# Reshaping a minibinder for a bacterial YCII-related protein

The target is a bacterial YCII-related domain-containing protein, and the sequence used here may represent just one domain of it. The binding site is largely helical and mixes hydrophobic, polar and charged side chains.

Target sequence: MKITFTFLALVLLLSCQSKVETNTSTVAASPTKAQQIADLKANGFEIFDYYDNDIQDTIIMQKYFLAFLNTGPNRSQDEEEATKIQKGHRAHLGRMYELGYADISGPLEDSLGVTQGITIYNVPNLATADSLVRLDPAVQSGRLVVDIKPLWAGKGFALR

Starting minibinder, 88 residues: MIDKNKPFAKLQGKDGSIAELTYKQVDNLAEKEFGVSPDDEDYDDLLNMAQVKVIDALHRGYQKDPEAFKGLDDDELFELLKELIEAQ

Predicted complex (target, then binder):
């Protein structure tokens, strides 16, 4: 029943796909950028775009979330517990990267000694980033405390 | 020690609405959906992986449709979570 009752709507969608719009073949903007923008908005990302005359292409700017992993207030764990927490911390960071939630993590050479590392979250909003970082065992234990700042950057611009 | 009964995860909708979940709610959903048990040898790591997937699915689902989450009890929230995870 479920699969057959929507059949008419699917057929109409397929019929619409048979049309090719020739009028838009001269548009300078990349069609893949327009689809990328639409998908990001539909998934709740905060973005804006502009045309860059120097590269002759559209740049998509996206709000990312930069988490500063600062020295936390509870560092009273003994060596065994601290080692367990550090192992879990590294596993969590690896998981964030592997699942595509964080693009960059790494130790920060902070001359003030406040921030031990950073993570840049590629997620739609601050609430999501905050929830994910709070699953980190180092944050849960109080060995780290997190400060998250929104960071606007070009979408798809890799380090190197 | 974290108080598992306090809210920690905030789901944010496109309309700016907020819903909150506790660690206990997320743990229960993660254990139930992914079959993670406190008796598992690598429980802490398995739970973390499951929690991450739960949190991602709930954030994506709530962002798109906060109304679907209104008034749900724990069993209804679990059924919604199952649907959100199965959706690609």
């Amino acid at each position: 029943m479920k699969i057959t009752f929507t059949f008419l709507a699917l057929v109409l969608l397929l019929s619409c796909q048979s049309k090719v719009e020739t009028n838009t073949s001269t548009v300078a903007a990349s069609p893949t950028k327009a689809q990328q923008i639409a998908d990001l908005k539909a998934n709740g990302f905060e973005i804006f775009d502009y045309y860059d005359n120097d590269i002759q292409d559209t740049i998509i700017m996206q709000k990312y979330f930069l988490a500063f992993l600062n020295t936390g207030p509870n560092r009273s764990q003994d060596e065994e517990e601290a080692t367990k927490i550090q192992k879990g911390h590294r596993a969590h960071l690896g998981r964030m990267y592997e699942l595509g939630y964080a693009d960059i993590s790494g130790p920060l050479e902070d001359s003030l000694g406040v921030t031990q590392g950073i993570t840049i979250y590629n997620v739609p909003n601050l609430a999501t980033a905050d929830s994910l970082v709070r699953l980190d065992p180092a944050v849960q234990s109080g060995r780290l405390v997190v400060d998250i700042k929104p960071l606007w950057a070009g979408k798809g611009f890799a380090l190197r | 020690m974290i108080d598992k009964n306090k809210p920690f995860a905030k789901l944010q909708g496109k309309d700016g609405s907020i819903a909150e979940l506790t660690y206990k709610q997320v743990d229960n959903l993660a254990e139930k959906e992914f079959g993670v048990s406190p008796d598992d040898e690598d429980y802490d790591d398995l739970l973390n992986m499951a929690q991450v997937k739960v949190i991602d699915a709930l954030h994506r689902g709530y962002q798109k449709d906060p109304e679907a989450f209104k008034g749900l009890d724990d069993d209804e929230l679990f059924e919604l979570l199952k649907e959100l995870i199965e959706a690609q």

All structures and rankings here come from computed interfaces, and none has been checked by experiment. Each variant is built on the best design so far, called the baseline, and compared with it. Replacements are always in the binder.

The binder's second helix supplies most of the starting contacts. Its Asp44 and Asp45 form salt bridges with target Lys84 and Arg95, while its Val52 and Ile55 meet a hydrophobic stretch that includes target Met96, Tyr101, Leu132 and Leu135. The first strand, first helix and loops add further contacts.

## Val52→Asn

With Val52→Asn, the modelled interface deteriorates. Valine, in the second helix, rests against target Arg95, Met96 and Tyr101. Asparagine keeps Met96 and reaches Leu135 but gives up the other partners. An amide is probably costly here because it sheds water without finding a hydrogen bond in return.

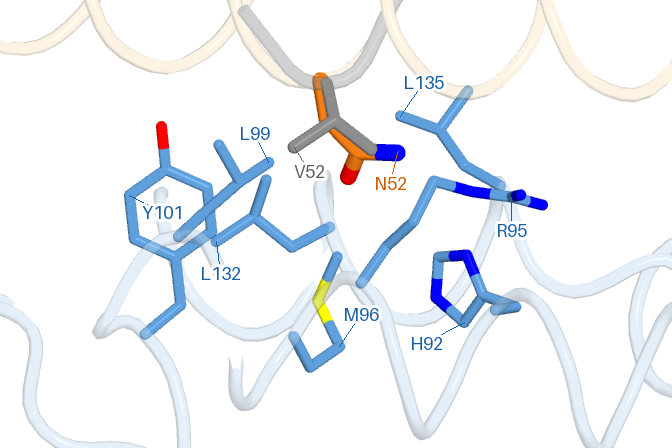
Val52→Asn near target Arg95, Met96, Tyr101 and Leu135, with the old side chain in gray, the new one in orange and target residues in blue. Each close-up shows one of several predicted models, with close polar atoms joined by dashes; the text follows the consensus of the predictions, so the two can differ.

## Tyr23→His

Tyr23→His, in the first helix, ranks lower. Tyrosine hydrogen-bonds to the backbone of target Arg134, whereas the shorter histidine only grazes target Gln140. Binder Phe8 and Val52 also lose contacts. In this setting, the ring may need tyrosine's reach.

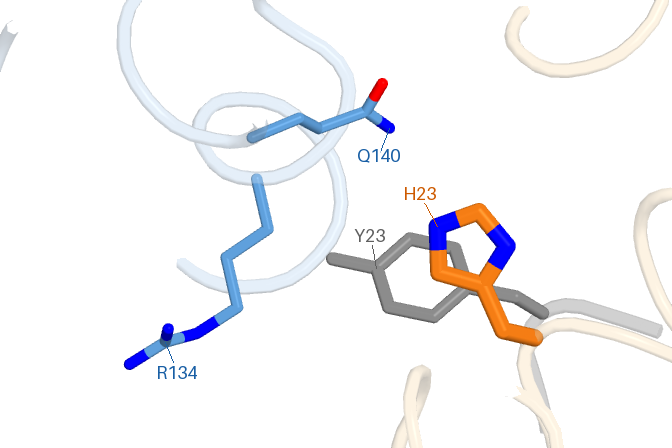
Tyr23→His beside target Arg134 and Gln140.

## Ile2→Phe, Phe8→Ser and Asn48→Phe

Together, Ile2→Phe, Phe8→Ser and Asn48→Phe rank lower. Phe2 adds a backbone hydrogen bond with target Gln140, but Ser8 abandons the strand's contacts with target Ser131, Arg134 and Leu135. In the second helix, Asn48 hydrogen-bonds to target His92, Arg95 and the Leu135 backbone, and phenylalanine can only lie against them. Binder Asp44 loses its salt bridge too. No single replacement can be blamed.

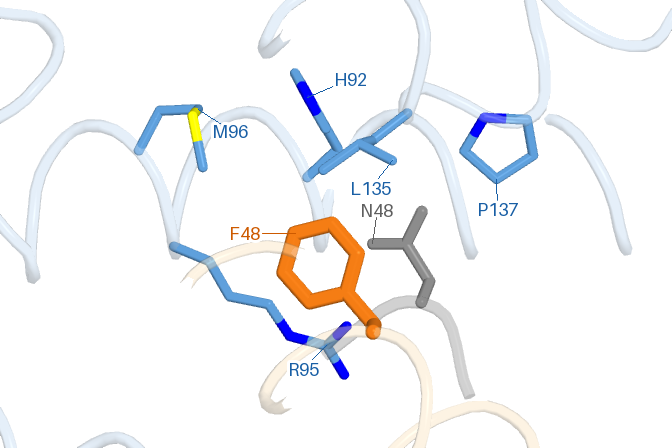
Asn48→Phe among target His92, Arg95 and Leu135.

## Gln12→Ser, Asp45→Trp and Met49→Ala

The modelled interface deteriorates sharply with Gln12→Ser, Asp45→Trp and Met49→Ala. On the strand, Ser12 turns a simple contact with target Asn125 into hydrogen bonds with Asn125 and Thr128. However, Trp45 trades the salt bridge to target Arg95 for contact with Lys87 and Ala91, and Ala49 hardly reaches the arginine that methionine lay against. Loosening the hold on Arg95 is a plausible cause, though the effects cannot be separated.

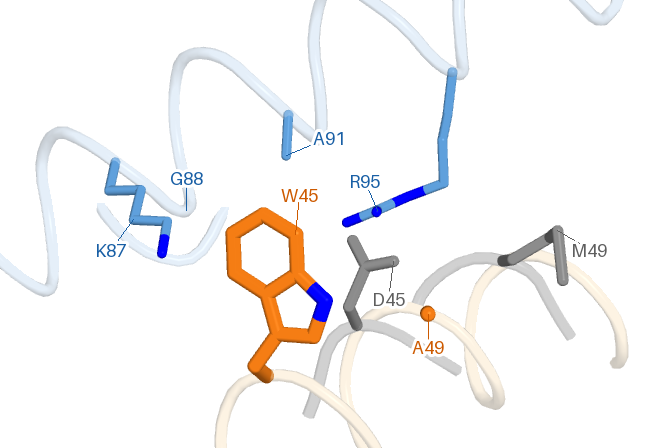
Asp45→Trp and Met49→Ala near target Lys87, Ala91 and Arg95.

## Ile2→Leu

Ile2→Leu ranks higher and becomes the baseline. From the N-terminal loop, both side chains lean on target Gln140, so the contacts do not explain the gain. Leucine branches farther from the backbone and may simply fit more comfortably.

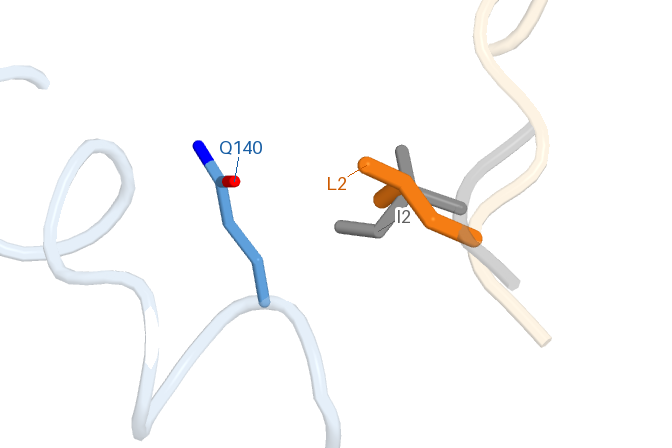
Ile2→Leu next to target Gln140.

## Phe8→Tyr

Phe8→Tyr ranks far lower. The ring still meets target Arg134 and Leu135 but leaves Ser131, and binder Val52, Ile55 and His59 each lose a partner. The added hydroxyl may be hard to accommodate, disturbing how the neighboring helix sits.

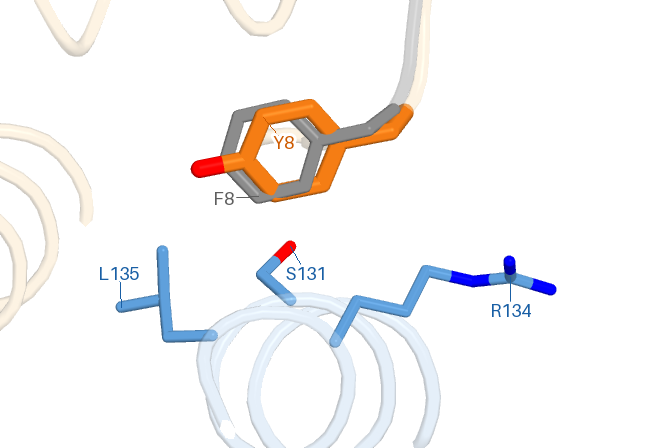
Phe8→Tyr against target Ser131, Arg134 and Leu135.

## Asn48→Gln

The modelled interface deteriorates with Asn48→Gln. Glutamine preserves the hydrogen bonds to target Arg95 and the Leu135 backbone, but touches His92 without bonding to it. The extra methylene probably carries the amide out of position for that bond.

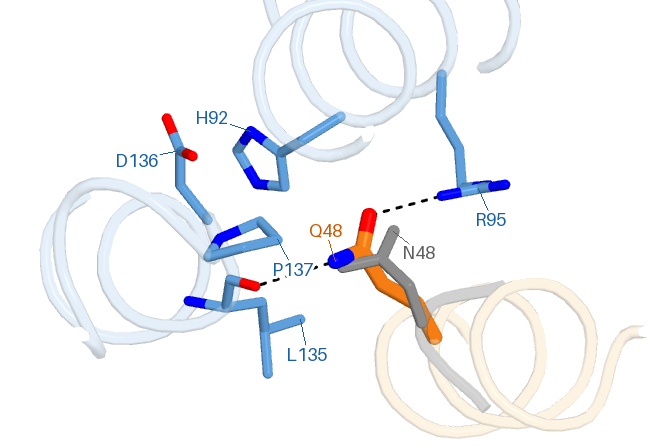
Asn48→Gln among target His92, Arg95 and Leu135.

## Leu2→Asn

Leu2→Asn drops the design far down the ranking. Where leucine rested on target Gln140, asparagine only brushes Gln140 and Ser141. The binder also shifts, and its Val52 loses contact with target Arg95. This suggests that a nonpolar side chain here helps seat the binder.

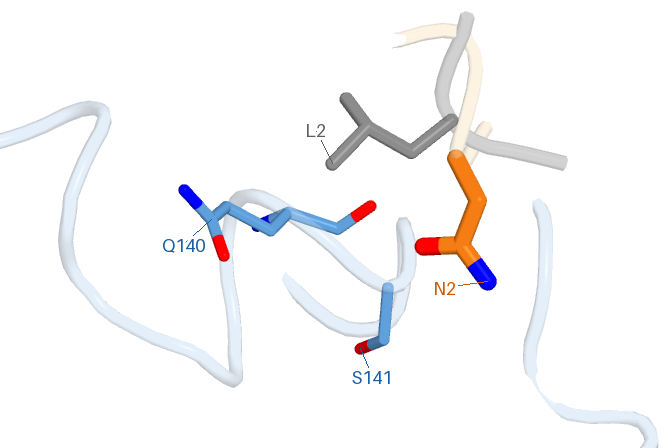
Leu2→Asn beside target Gln140 and Ser141.

## Asp45→Glu

Asp45→Glu makes the modelled interface deteriorate markedly. The charge is unchanged, yet the salt bridge to target Arg95 dwindles to a faint contact, and binder Val52 also parts from that arginine. The pairing seems to depend on aspartate's length as well as its charge.

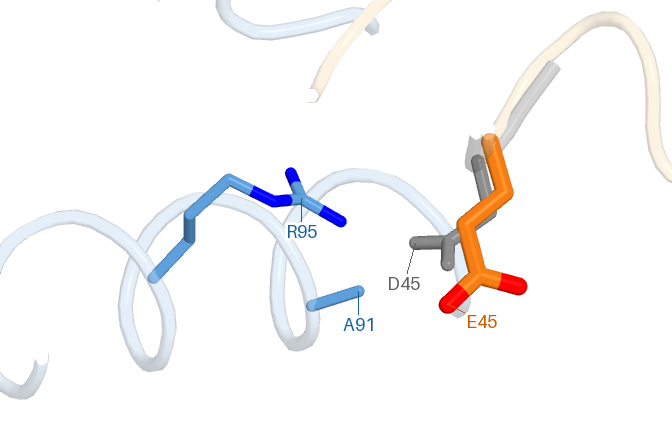
Asp45→Glu near target Ala91 and Arg95.

## Tyr23→Glu

Tyr23→Glu ranks much lower. Tyrosine bonds to the backbone of target Arg134 and touches Gln140, while glutamate finds no lasting partner. The binder moves, breaking its Asp45 salt bridge and the bond from its Asn48 to target His92. A carboxylate cannot donate a hydrogen bond as tyrosine can, which may contribute.

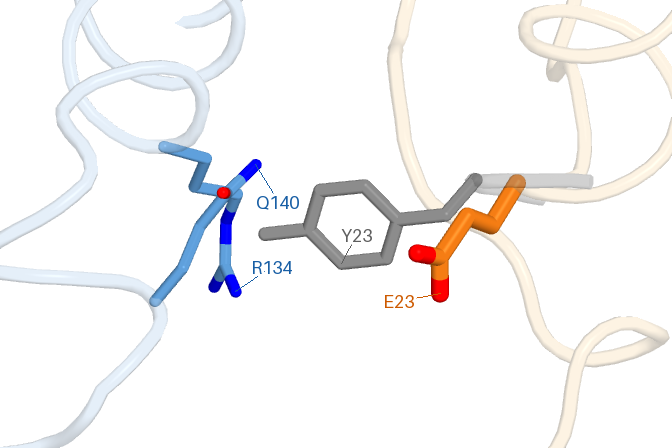
Tyr23→Glu near target Arg134 and Gln140.

## Leu2→Tyr, Lys10→Tyr and Lys64→Arg

Combining Leu2→Tyr, Lys10→Tyr and Lys64→Arg gives a variant that ranks far lower. Tyr2 maintains contact with target Gln140, and Tyr10 skims target Ala127 and Ser131 just as lysine did. Arg64, in the second helix, even gains a hydrogen bond to target Asn43. These contacts leave the decline unexplained.

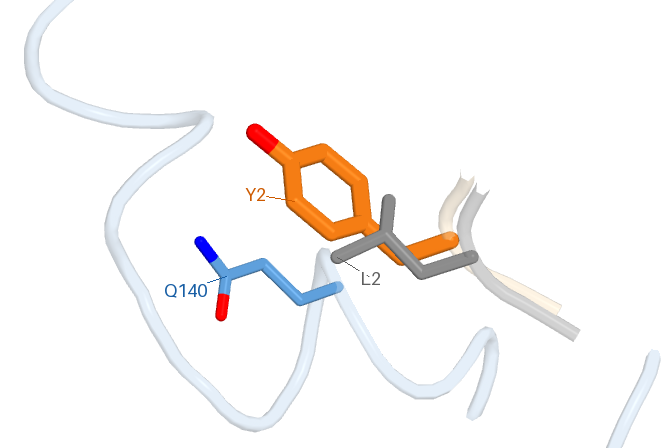
Leu2→Tyr next to target Gln140.

## His59→Ser

His59→Ser leaves the ranking about level, so the baseline stays. Histidine, in the second helix, covers target Ala127, Thr128 and Ser131 and hydrogen-bonds to the latter two. Serine scarcely reaches Thr128. Meanwhile, binder Lys10 gains contact with Ala127 and a backbone hydrogen bond to Ser131, and binder Gln12 meets target Asn125, perhaps offsetting the loss.

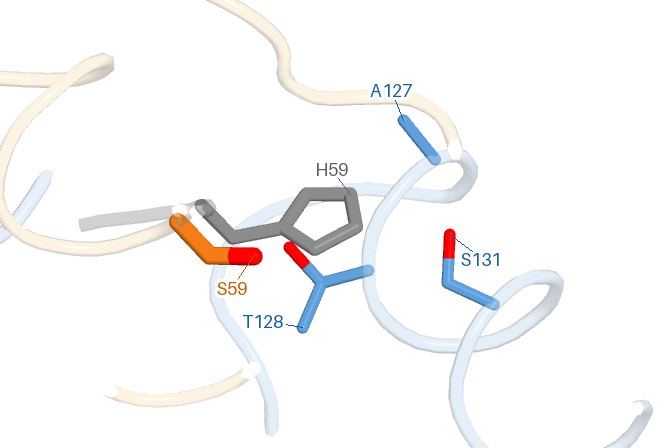
His59→Ser facing target Ala127, Thr128 and Ser131.

## Ala9→Tyr, Gln12→Glu and Asn48→His

With Ala9→Tyr, Gln12→Glu and Asn48→His, the modelled interface improves, and all three are carried forward. On the strand, alanine hardly reached target Ser131, but Tyr9 lies against both Ser131 and Leu135. Glu12 remains marginal, like the glutamine before it. His48 gives up the bond to the Leu135 backbone, yet keeps those to target His92 and Arg95 and sets its ring against all three residues.

Around target Leu135, binder Val52 gains contact while Phe8 and Ile55 lose it. Better coverage of this leucine, with polar bonds retained nearby, could explain the gain, but the credit belongs to the set.

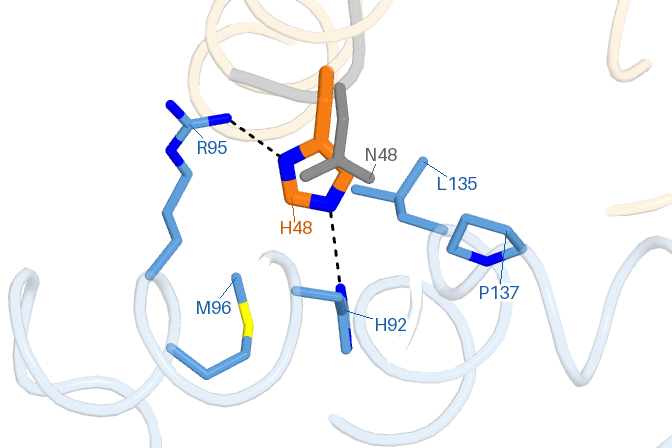
Asn48→His among target His92, Arg95 and Leu135.

## Tyr23→His on the Tyr9, Glu12, His48 baseline

Here Tyr23→His ranks about the same and is not kept. In this baseline, tyrosine no longer bonds to target Arg134 and only grazes Gln140. Histidine lies against Gln140 and hydrogen-bonds to it. The replacement probably costs less than before because there is no Arg134 bond to lose.

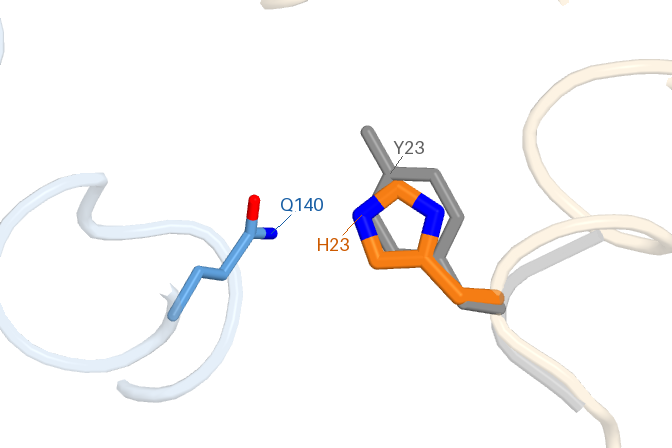
Tyr23→His beside target Gln140.

## Leu2→Ile

Reverting with Leu2→Ile ranks lower. Both residues touch target Gln140, and binder Lys14 even gains a hydrogen bond to the backbone of target Ala42. The preference for leucine thus holds in another background, still without an explanation in the contacts.

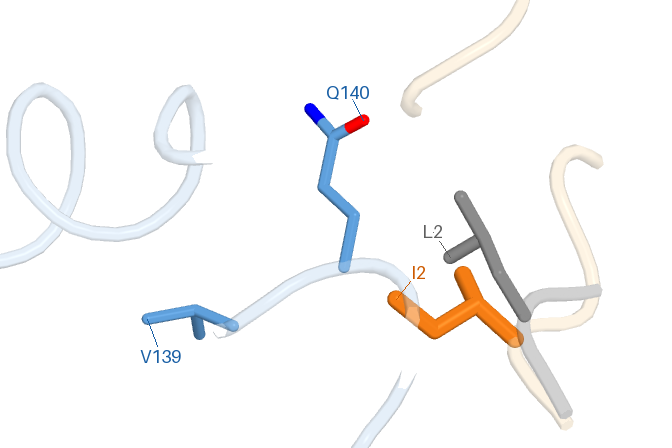
Leu2→Ile near target Val139 and Gln140.

## Lys14→Phe, Gln51→Phe and Arg60→Glu

Lys14→Phe, Gln51→Phe and Arg60→Glu together rank far lower, and the binder can no longer be placed reliably. In the baseline, Lys14 in a loop and Arg60 in the second helix only skim the target around Lys41, Asn43 and Gly44, while Gln51 lies against target Leu135. A ring at 51 might crowd that leucine, but without a dependable structure this is conjecture.

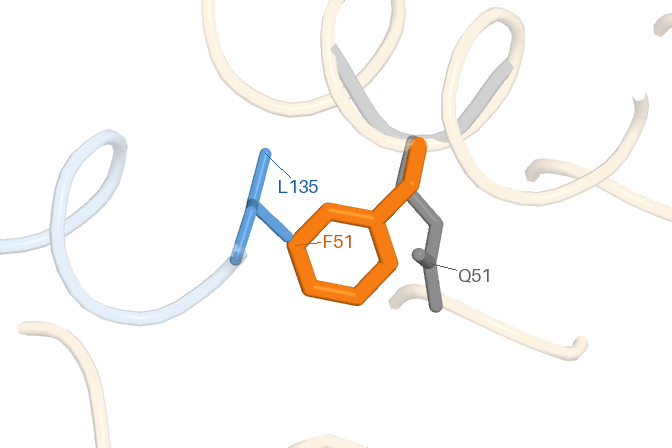
Gln51→Phe beside target Leu135, with the variant laid onto the earlier design's pose.

## His59→Ser on the Tyr9, Glu12, His48 baseline

This time His59→Ser improves the modelled interface and joins the baseline. Histidine's hydrogen bonds to target Thr128 and Ser131 disappear, but serine now sits against Thr128. Binder Lys10 and Glu12 gain contact with target Ala127 and Asn125, while binder Leu2 leaves target Gln140 and Gln63 loses a bond to the target Gly44 backbone.

A smaller side chain may let the strand settle closer. Similar strand contacts appeared in the earlier, neutral attempt, so the benefit seems to depend on the intervening replacements.

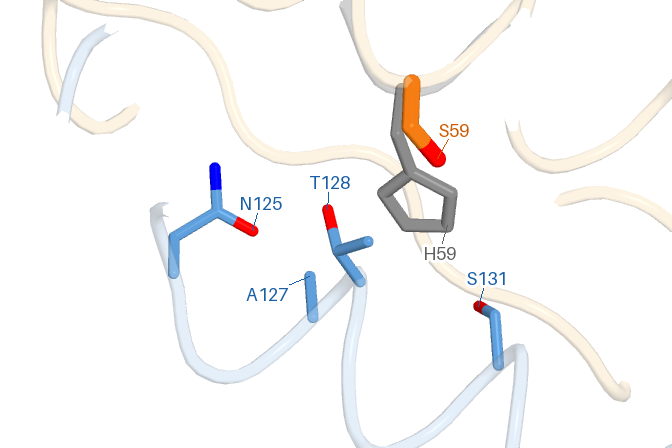
His59→Ser near target Asn125, Ala127, Thr128 and Ser131.

## Phe8→Met, Leu11→Met and Lys64→Phe

The variant with Phe8→Met, Leu11→Met and Lys64→Phe ranks lower. Met8 keeps phenylalanine's contact with target Arg134 but not with Gln140. Met11, like leucine, stays on the fringe of target Ala127. Phe64 makes fuller contact with target Ala42 and Asn43, while binder Gln63 leaves target Gly44. Losing the ring at 8 may matter, though it is not isolated here.

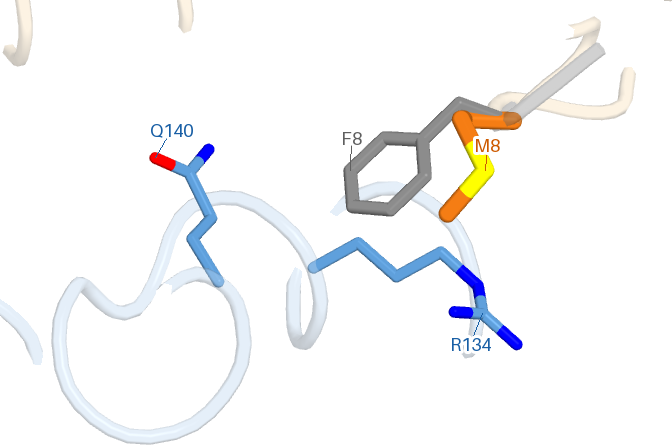
Phe8→Met beside target Arg134 and Gln140.

## The resulting design

The best design carries Ile2→Leu, Ala9→Tyr, Gln12→Glu, Asn48→His and His59→Ser. It ranks far higher than the start, and its interface is predicted with confidence.

Final sequence: MLDKNKPFYKLEGKDGSIAELTYKQVDNLAEKEFGVSPDDEDYDDLLHMAQVKVIDALSRGYQKDPEAFKGLDDDELFELLKELIEAQ

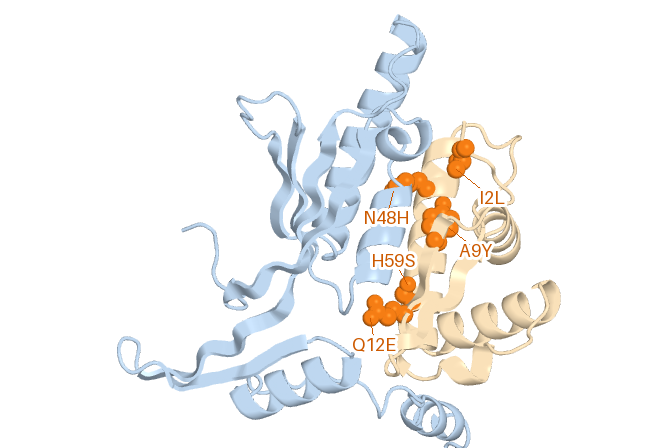
The final complex, with the target in pale blue, the binder in pale orange and side chains that differ from the start as orange spheres.

## What this target wants from a binder

The predictions favor a helix that holds target Arg95 while covering the neighboring hydrophobic surface. That means a short acid at binder position 45, nonpolar valine at 52, and a residue at 48 able to hydrogen-bond to both target His92 and Arg95. Binder Asp44 and Asp56 add polar links to target Lys84 and Tyr101, and Met49, Gln51 and Ile55 complete the packing, although none of these five was varied alone.

On the strand, the predictions favor phenylalanine at 8, near target Arg134. Tyr9 covers target Ser131 and Leu135, but its support comes only as a set with Glu12 and His48. With that set present, a small serine is preferred at 59. Position 23 suits a ring that can donate a hydrogen bond, and leucine does best at 2, even though it loses its target contact in the final model.

The predictions argue against amides at 2 or 52, an acid at 23, and seemingly mild changes such as tyrosine at 8, glutamate at 45 or glutamine at 48. An added hydrogen bond does not guarantee a higher rank, and a neutral replacement is worth revisiting once its surroundings change.